# Side-chain preferences of a minibinder against the 3-isopropylmalate dehydratase small subunit

The target is the small subunit of 3-isopropylmalate dehydratase, an enzyme of leucine biosynthesis. The site is largely helical and mixes hydrophobic side chains with charged ones.

Target sequence: MAIAHVYQRDNVNTDEIIPARYLNTDNVEELASHCMEDLDPDFMKKAKAGDVVVCGEDFGCGSSREHAVWAIQGAKLSAVIANSFARIFYRNCIDCGFYPIELPDANKVINDGDDIDIDFKAGIIKSNTQDKEIEFKPLPDFALKIIEDGGLLDHIAKK

Starting minibinder sequence: GFSPEEEERLLQEEFEFMRQYMAFLGPEYSPEEKEEFFQEIIKELEKMGFTPEARRRFLAFLRQQ

This is the structural model for those sequences.
């Protein structure tokens, strides 16, 4: 069970995900405590482990720094769902072991507060609130394995 | 360390994995980012116990992708 936190925003940039004033640390717990602070200052007060963020186009634009992904991971989000992702942010998600779900019209088809379940392998979002299933194109098997292993380097090290 | 047979098998698995990875995500890297990324991978292979020769072969493979 995951609750969707939906924002009617395109171009949510990495400074909105993790403000630059906090980038002097690699401490994941500290970064997580400020996750989404400049998009929604109440986010970390209401988000629970396993929840998702849903946004529009070009999520994660701006800096190529991985800190934004680390903040999201530290907040224990299960995925970010967006119409599209900035290319470098998408790469960083997979490399860090975090699932970026590309879903057309994501913030139109998922409502804020929806109770959802995600089958990442099948590419299905089941909305318990709306009583329907929403299909997305799953990551290819090798990328899903990277995420399951906790990131690219962790995947390589497990040999 | 790995036996020679085990090392060769693992190396071939890594070649195939990285071919798929570079085809999927390689375009999202600048040339400078690619080289930094390759060096991080080689450091990880060293920690795992791959021989210097296996690591040189892997790096040569990565640079061809």
């Amino acid at each position: 069970m995951a609750i969707a936190h939906v924002y009617q925003r395109d171009n949510v940039n990495t400074d909105e995900i993790i403000p630059a004033r906090y980038l002097n640390t690699d401490n994941v717990e500290e970064l997580a405590s400020h996750c989404m602070e400049d998009l929604d200052p109440d986010f970390m007060k209401k988000a629970k482990a396993g929840d998702v963020v849903v946004c529009g186009e070009d999520f994660g634009c701006g800096s190529s720094r991985e800190h934004a992904v680390w903040a999201i991971q530290g907040a224990k989000l299960s995925a970010v769902i967006a119409n599209s992702f900035a290319r470098i942010f998408y790469r960083n998600c997979i490399d860090c072991g975090f699932y970026p779900i590309e879903l057309p019209d994501a913030n139109k088809v998922i409502n804020d507060g929806d109770d959802i379940d995600i089958d990442f392998k099948a590419g299905i979002i089941k909305s318990n609130t709306q009583d329907k299933e929403i299909e997305f194109k799953p990551l290819p098997d090798f990328a899903l394995k990277i995420i399951e292993d906790g990131g690219l380097l962790d995947h390589i090290a497990k040999k | 360390g790995f036996s020679p047979e085990e090392e060769e098998r693992l190396l071939q698995e890594e070649f195939e994995f990285m071919r798929q990875y570079m085809a999927f995500l390689g375009p999202e890297y600048s040339p400078e980012e690619k080289e930094e990324f390759f060096q991080e991978i080689i450091k990880e292979l060293e920690k795992m116990g791959f021989t210097p020769e296996a690591r040189r072969r892997f790096l040569a493979f990565l640079r061809q992708q």

The 65-residue binder presents two helices to two stretches of the target, Arg87 to Asp95 and Leu139 to Lys159, so every residue numbered above 65 here is the target's. Each round makes one or more swaps in the parent sequence, the best design up to that point. All structures and binding effects come from computation rather than measurement.

## 1. Gln20Trp

Gln20Trp appears detrimental to predicted binding. Gln20, in the binder's first helix, rests against the target's Phe142. The much larger indole may be hard to accommodate there, but the variant cannot be placed reliably on the target, so the cause is uncertain. The swap is dropped.

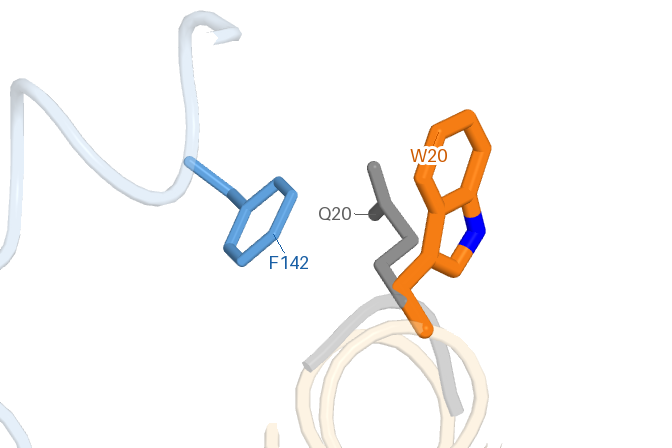
Gln20Trp beside target Phe142, with the variant overlaid on the parent's pose (old side chain gray, new one orange, target residues blue). The close-ups each come from a single predicted structure, whose polar contacts are dashed; some don't hold up in repeat predictions, and the text doesn't count them.

## 2. Gln20Ile/Tyr21His

Relative to the parent sequence, Gln20Ile/Tyr21His is predicted to be detrimental to binding. The binder's Tyr21 hydrogen-bonds to Asp95 and touches Phe142, Ile146 and Leu152. The shorter histidine may not span these partners, although no dependable complex emerges and the swap at position 20 could also contribute. Neither is kept.

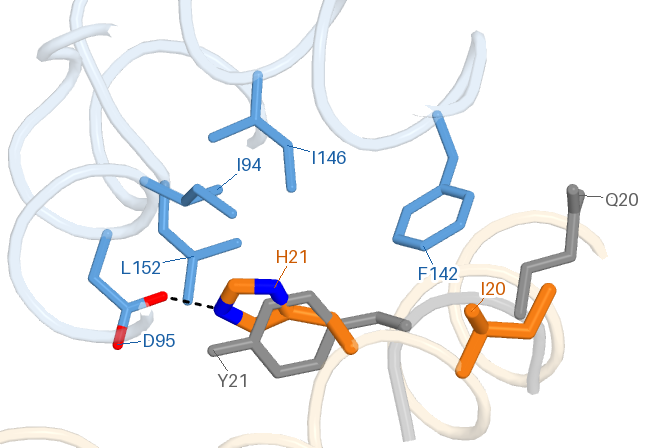
Gln20Ile/Tyr21His with target Ile94, Asp95, Phe142, Ile146 and Leu152.

## 3. Tyr29Phe/Glu44Val

After Tyr29Phe/Glu44Val, the binder is expected to gain affinity over the parent sequence. In the binder's loop, Phe29 stays against Arg91 but gives up the tyrosine's hydrogen bond to Asp95. In the second helix, Val44 keeps the contact with Ala157 and adds Leu153, nonpolar neighbors that plausibly suit valine better than glutamate. Elsewhere, Phe17 reaches Ile156 and Met48 leaves Lys159. Both swaps are carried forward, their separate shares unknown.

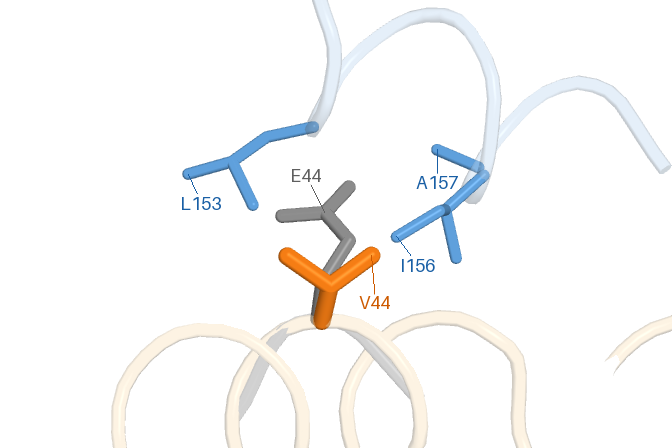
Glu44Val with target Leu153, Ile156 and Ala157.

## 4. Phe17Glu/Tyr21Asp

Modeling suggests that the binder loses a great deal of affinity upon Phe17Glu/Tyr21Asp. Between them, the two first-helix rings cover the target's Phe142, Ile146, Leu152, His155 and Ile156. The variant's position is unresolved, but carboxylates would be costly to bury on this mostly nonpolar surface, and Asp21 could repel the target's Asp95. The pair is discarded.

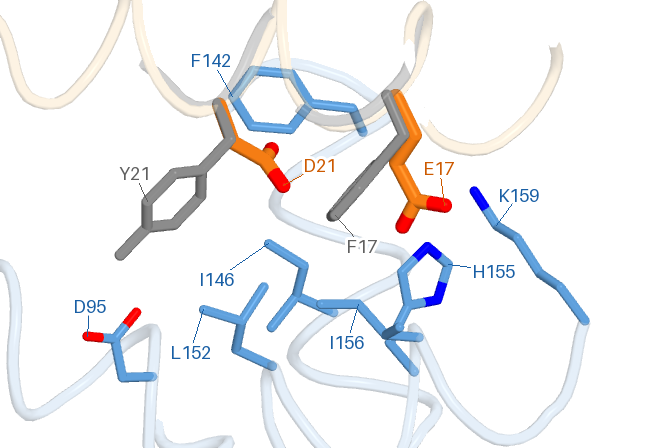
Phe17Glu/Tyr21Asp overlaid on the parent's pose, with target Asp95, Phe142, Ile146, Leu152, His155, Ile156 and Lys159.

## 5. Phe17Leu/Glu28Phe

Checked in silico, Phe17Leu/Glu28Phe looks like an improvement. Leu17 retains His155 but relinquishes Ile146, Leu152 and Ile156, and Tyr21 also loses Ile146. At the end of the first helix, Phe28 preserves the contact with Arg87 and the backbone hydrogen bond to Arg91, and now also lies against Arg91. Aromatic rings pair well with arginine, which may offset the lost contacts, but neither swap is isolated. Both enter the parent sequence.

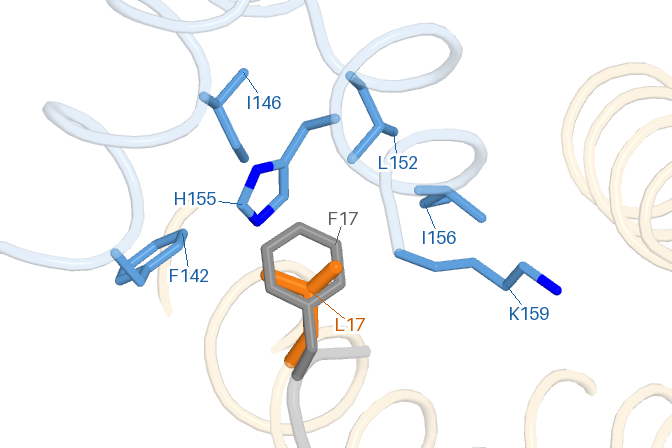
Phe17Leu with target Phe142, Ile146, Leu152, His155, Ile156 and Lys159.

## 6. Phe28Gln/Phe37Tyr

The modeled complex suggests that Phe28Gln/Phe37Tyr loosens binding. Gln28 still meets Arg87 but loses both interactions with Arg91. In the second helix, Tyr37 trades the phenylalanine's contact with Leu152 for packing and a hydrogen bond at Asp95. The new bond apparently does not repay the combined losses, and the parent sequence stands.

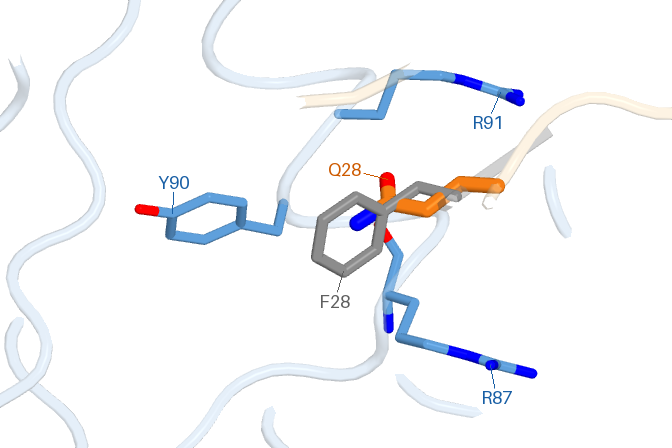
Phe28Gln with target Arg87, Tyr90 and Arg91.

## 7. Phe2Asp/Phe29Gln

Phe2Asp/Phe29Gln appears inconsequential for predicted binding. Near the binder's N terminus, Asp2 finds no lasting partner where Phe2 touches Lys159, and position 29 moves from Arg91 to Ile88. Tyr21 loses Phe142, while Phe28 loses Arg87 and its backbone bond to Arg91. In possible compensation, Leu25 and Gly26 form backbone hydrogen bonds to Arg91, and Met18 meets Leu152. The pair is not adopted.

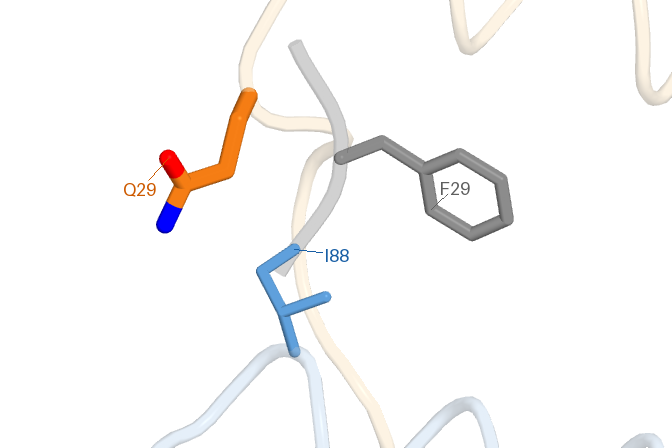
Phe29Gln with target Ile88, the parent binder overlaid on the new pose.

## 8. Glu14Leu

Relative to the parent sequence, Glu14Leu is predicted to benefit binding. Glu14, in the first helix, only grazes Ile156, whereas leucine settles against both Ile156 and Lys159. A nonpolar side chain probably better complements the isoleucine and the lysine's aliphatic stem. Leu14 is carried forward.

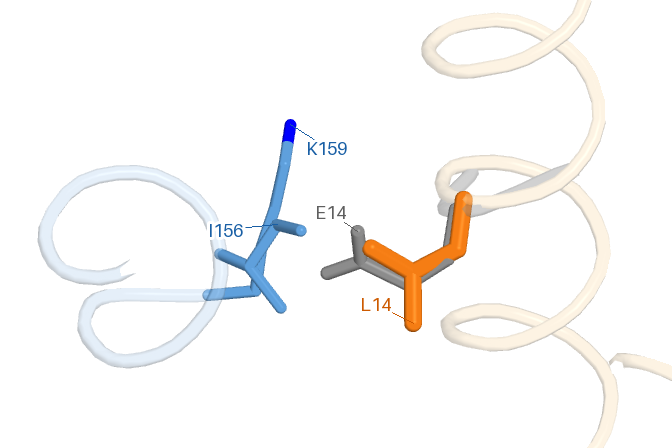
Glu14Leu with target Ile156 and Lys159.

## 9. Phe29Glu/Phe37Leu

After Phe29Glu/Phe37Leu, the binder is expected to show a large loss in affinity. The swaps remove the rings that meet the target's Arg91 and Leu152, respectively. Glutamate might seem a natural partner for arginine, but the variant yields no trustworthy complex, and this round alone cannot assign the loss to either swap. The parent sequence is retained.

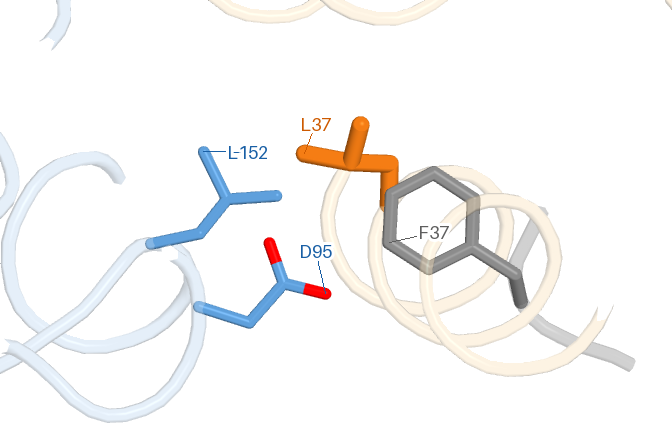
Phe37Leu overlaid on the parent's pose, with target Asp95 and Leu152.

## 10. Phe37Asp

Modeling suggests that the binder roughly retains its affinity upon Phe37Asp. The contact with Leu152 disappears, and the new carboxylate sits near the target's similarly charged Asp95. Both changes would ordinarily be unfavorable, so the contacts do not explain the result. The swap is not kept.

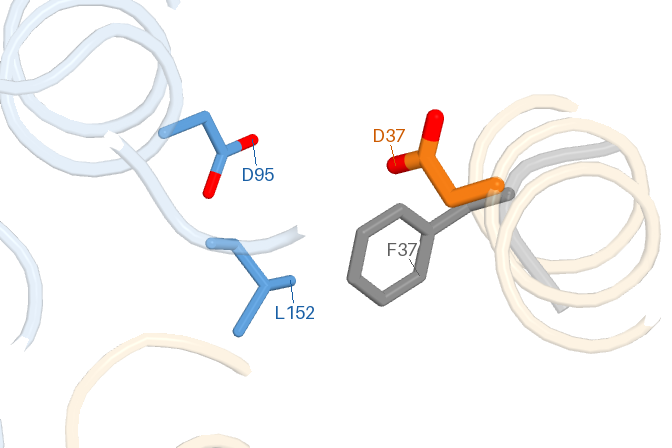
Phe37Asp with target Asp95 and Leu152.

## 11. Leu17Tyr

Examined in silico, Leu17Tyr looks like a severe downgrade. Where Leu17 touches only His155, tyrosine also reaches Phe142 and Ile146, and it hydrogen-bonds to His155 and the Phe142 backbone. These richer contacts do not account for the loss, though fitting and desolvating the hydroxyl-bearing ring may be costly. Leu17 stays.

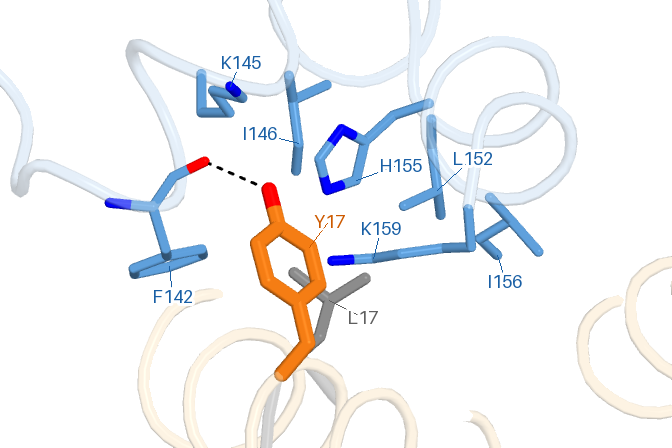
Leu17Tyr with target Phe142, Lys145, Ile146, Leu152, His155, Ile156 and Lys159.

## 12. Leu25Val/Met48Leu

The modeled complex suggests that Leu25Val/Met48Leu greatly loosens binding. In the first helix, Val25 keeps Arg91 but loses Tyr90 and Ile94; in the second, Leu48 keeps Ala157 but loses Ile156. Tyr21 also parts from Phe142 and Phe28 from Tyr90, although Met18 gains Leu152. Shorter reach at either swapped position could be responsible, and both swaps are dropped.

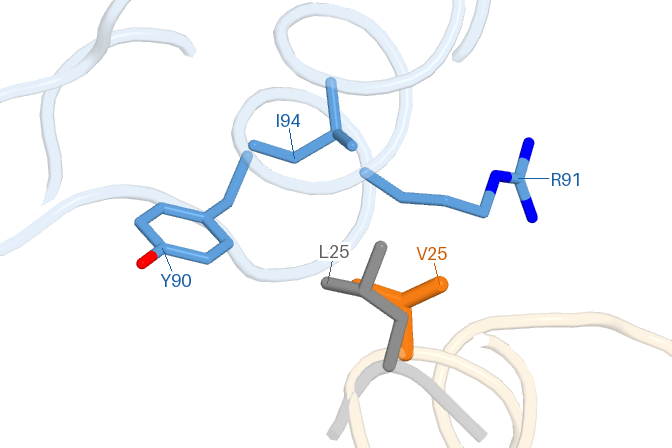
Leu25Val with target Tyr90, Arg91 and Ile94.

## 13. Tyr21Ile

Tyr21Ile appears strongly detrimental to predicted binding. Isoleucine maintains contact with Phe142 and Leu152 and adds Ile146, but it cannot hydrogen-bond to Asp95. Leu14 also loses Lys159, and Leu25 loses Arg91. Hydrophobic contact alone thus seems a poor substitute for a ring that also delivers a hydroxyl to the aspartate. Tyr21 is retained.

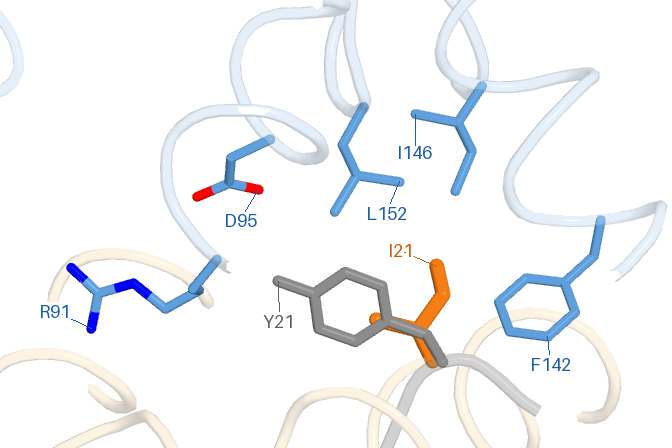
Tyr21Ile with target Arg91, Asp95, Phe142, Ile146 and Leu152.

## 14. Leu10Tyr

Relative to the parent sequence, Leu10Tyr is predicted to be neutral for binding. Leu10, early in the first helix, lies against the target's terminal Lys159, which tyrosine merely brushes. This peripheral contact probably contributes little, and the parent sequence is unchanged.

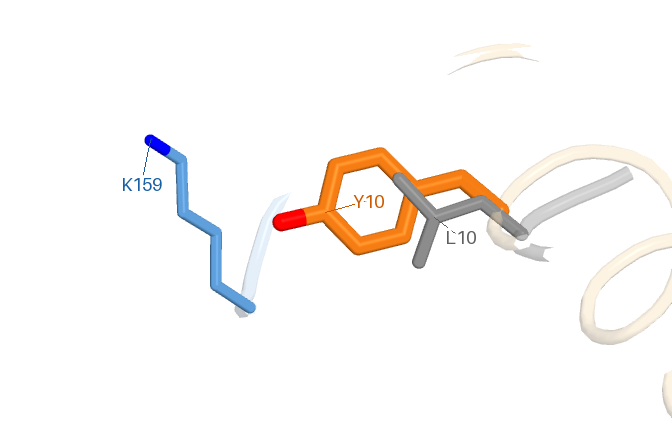
Leu10Tyr with target Lys159.

## 15. Phe37Leu

After Phe37Leu alone, the binder is expected to gain affinity. Leucine meets Leu152 as phenylalanine does, and Leu25 loses Arg91, so the contacts offer no clear reason for the gain. Because round 9 shares this parent sequence, its large loss now points to Phe29Glu, alone or in combination with Leu37. Phe37Leu is carried forward.

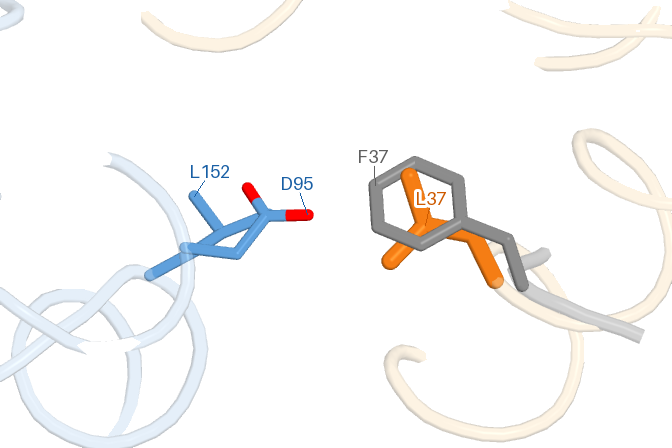
Phe37Leu with target Asp95 and Leu152.

## 16. Phe28Met/Leu45Tyr

Modeling suggests that affinity falls sharply upon Phe28Met/Leu45Tyr. Met28 holds Arg87 and Tyr90 but loses both the packing and the backbone hydrogen bond at Arg91. In the second helix, Tyr45 leans on Ile156, which leucine scarcely reaches. The cost may lie in weaker engagement of Arg91, added bulk at position 45, or both. Neither swap is kept.

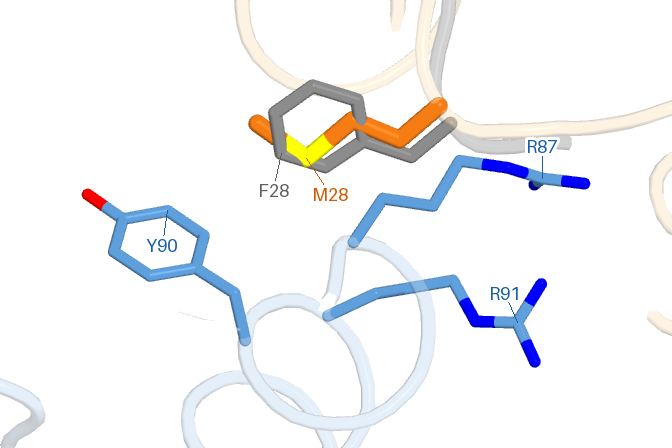
Phe28Met with target Arg87, Tyr90 and Arg91.

## 17. Leu14Lys/Phe28His

Checked in silico, Leu14Lys/Phe28His looks like an even trade. Lys14 replaces the leucine's contacts at Ile156 and Lys159 with hydrogen bonds to the backbone of Ile156 and Lys158. His28 loses Tyr90 but preserves the interactions with both arginines and adds a hydrogen bond to the Arg87 backbone. Elsewhere, Phe2 meets Lys159, and Val44 takes over from Met48 at Ile156. Polar gains may balance nonpolar losses, and the parent sequence stands.

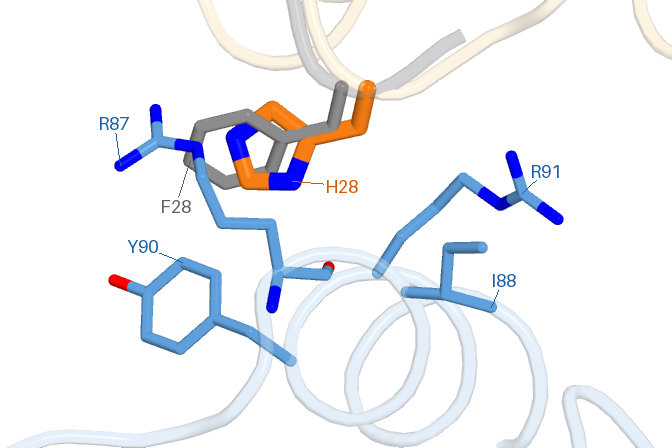
Phe28His with target Arg87, Ile88, Tyr90 and Arg91.

## The resulting design and the target's preferences

The best design is that of round 15. It carries Glu14Leu/Phe17Leu/Glu28Phe/Tyr29Phe/Phe37Leu/Glu44Val and is predicted to bind far better than the start, through a confidently modeled interface.

Final sequence: GFSPEEEERLLQELFELMRQYMAFLGPFFSPEEKEELFQEIIKVLEKMGFTPEARRRFLAFLRQQ

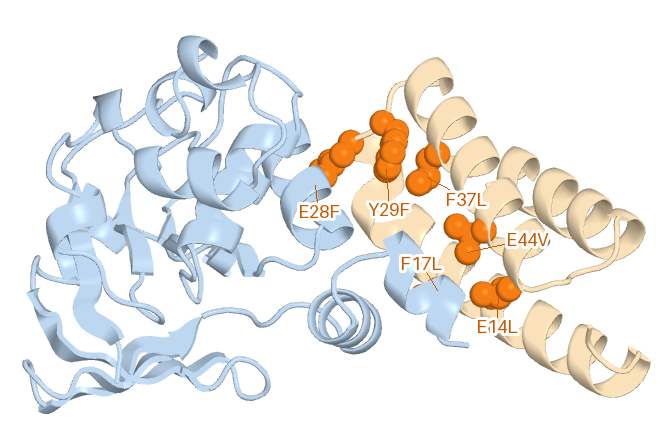
The final complex, with the target pale blue, the binder pale orange and side chains that differ from the start as orange spheres.

The predictions favor a mostly nonpolar binder face built around Tyr21, which contacts the target's Phe142 and Leu152 while hydrogen-bonding to Asp95. Nearby, Gln20 meets Phe142, Phe24 spans Tyr90, Leu139, Pro140 and Phe142, and Leu25 covers Tyr90 and Ile94. The target's Arg91 is engaged by Phe28, Phe29 and a salt bridge from Glu33. A flat ring seems preferable at position 28, although all the evidence there comes from paired swaps, and the roles of Phe24 and Glu33 rest on contacts alone.

Along the target's C-terminal helix, the predictions favor aliphatic side chains: leucine at binder positions 14 and 37, each supported by a single swap, and, less directly, leucine at 17 and valine at 44, alongside the original Ile41 and Met48. They disfavor tryptophan at 20, tyrosine at 17 and replacement of Tyr21. Paired swaps further caution against acidic residues at 17 and 21, glutamate at 29, and shortening positions 25 and 48 together.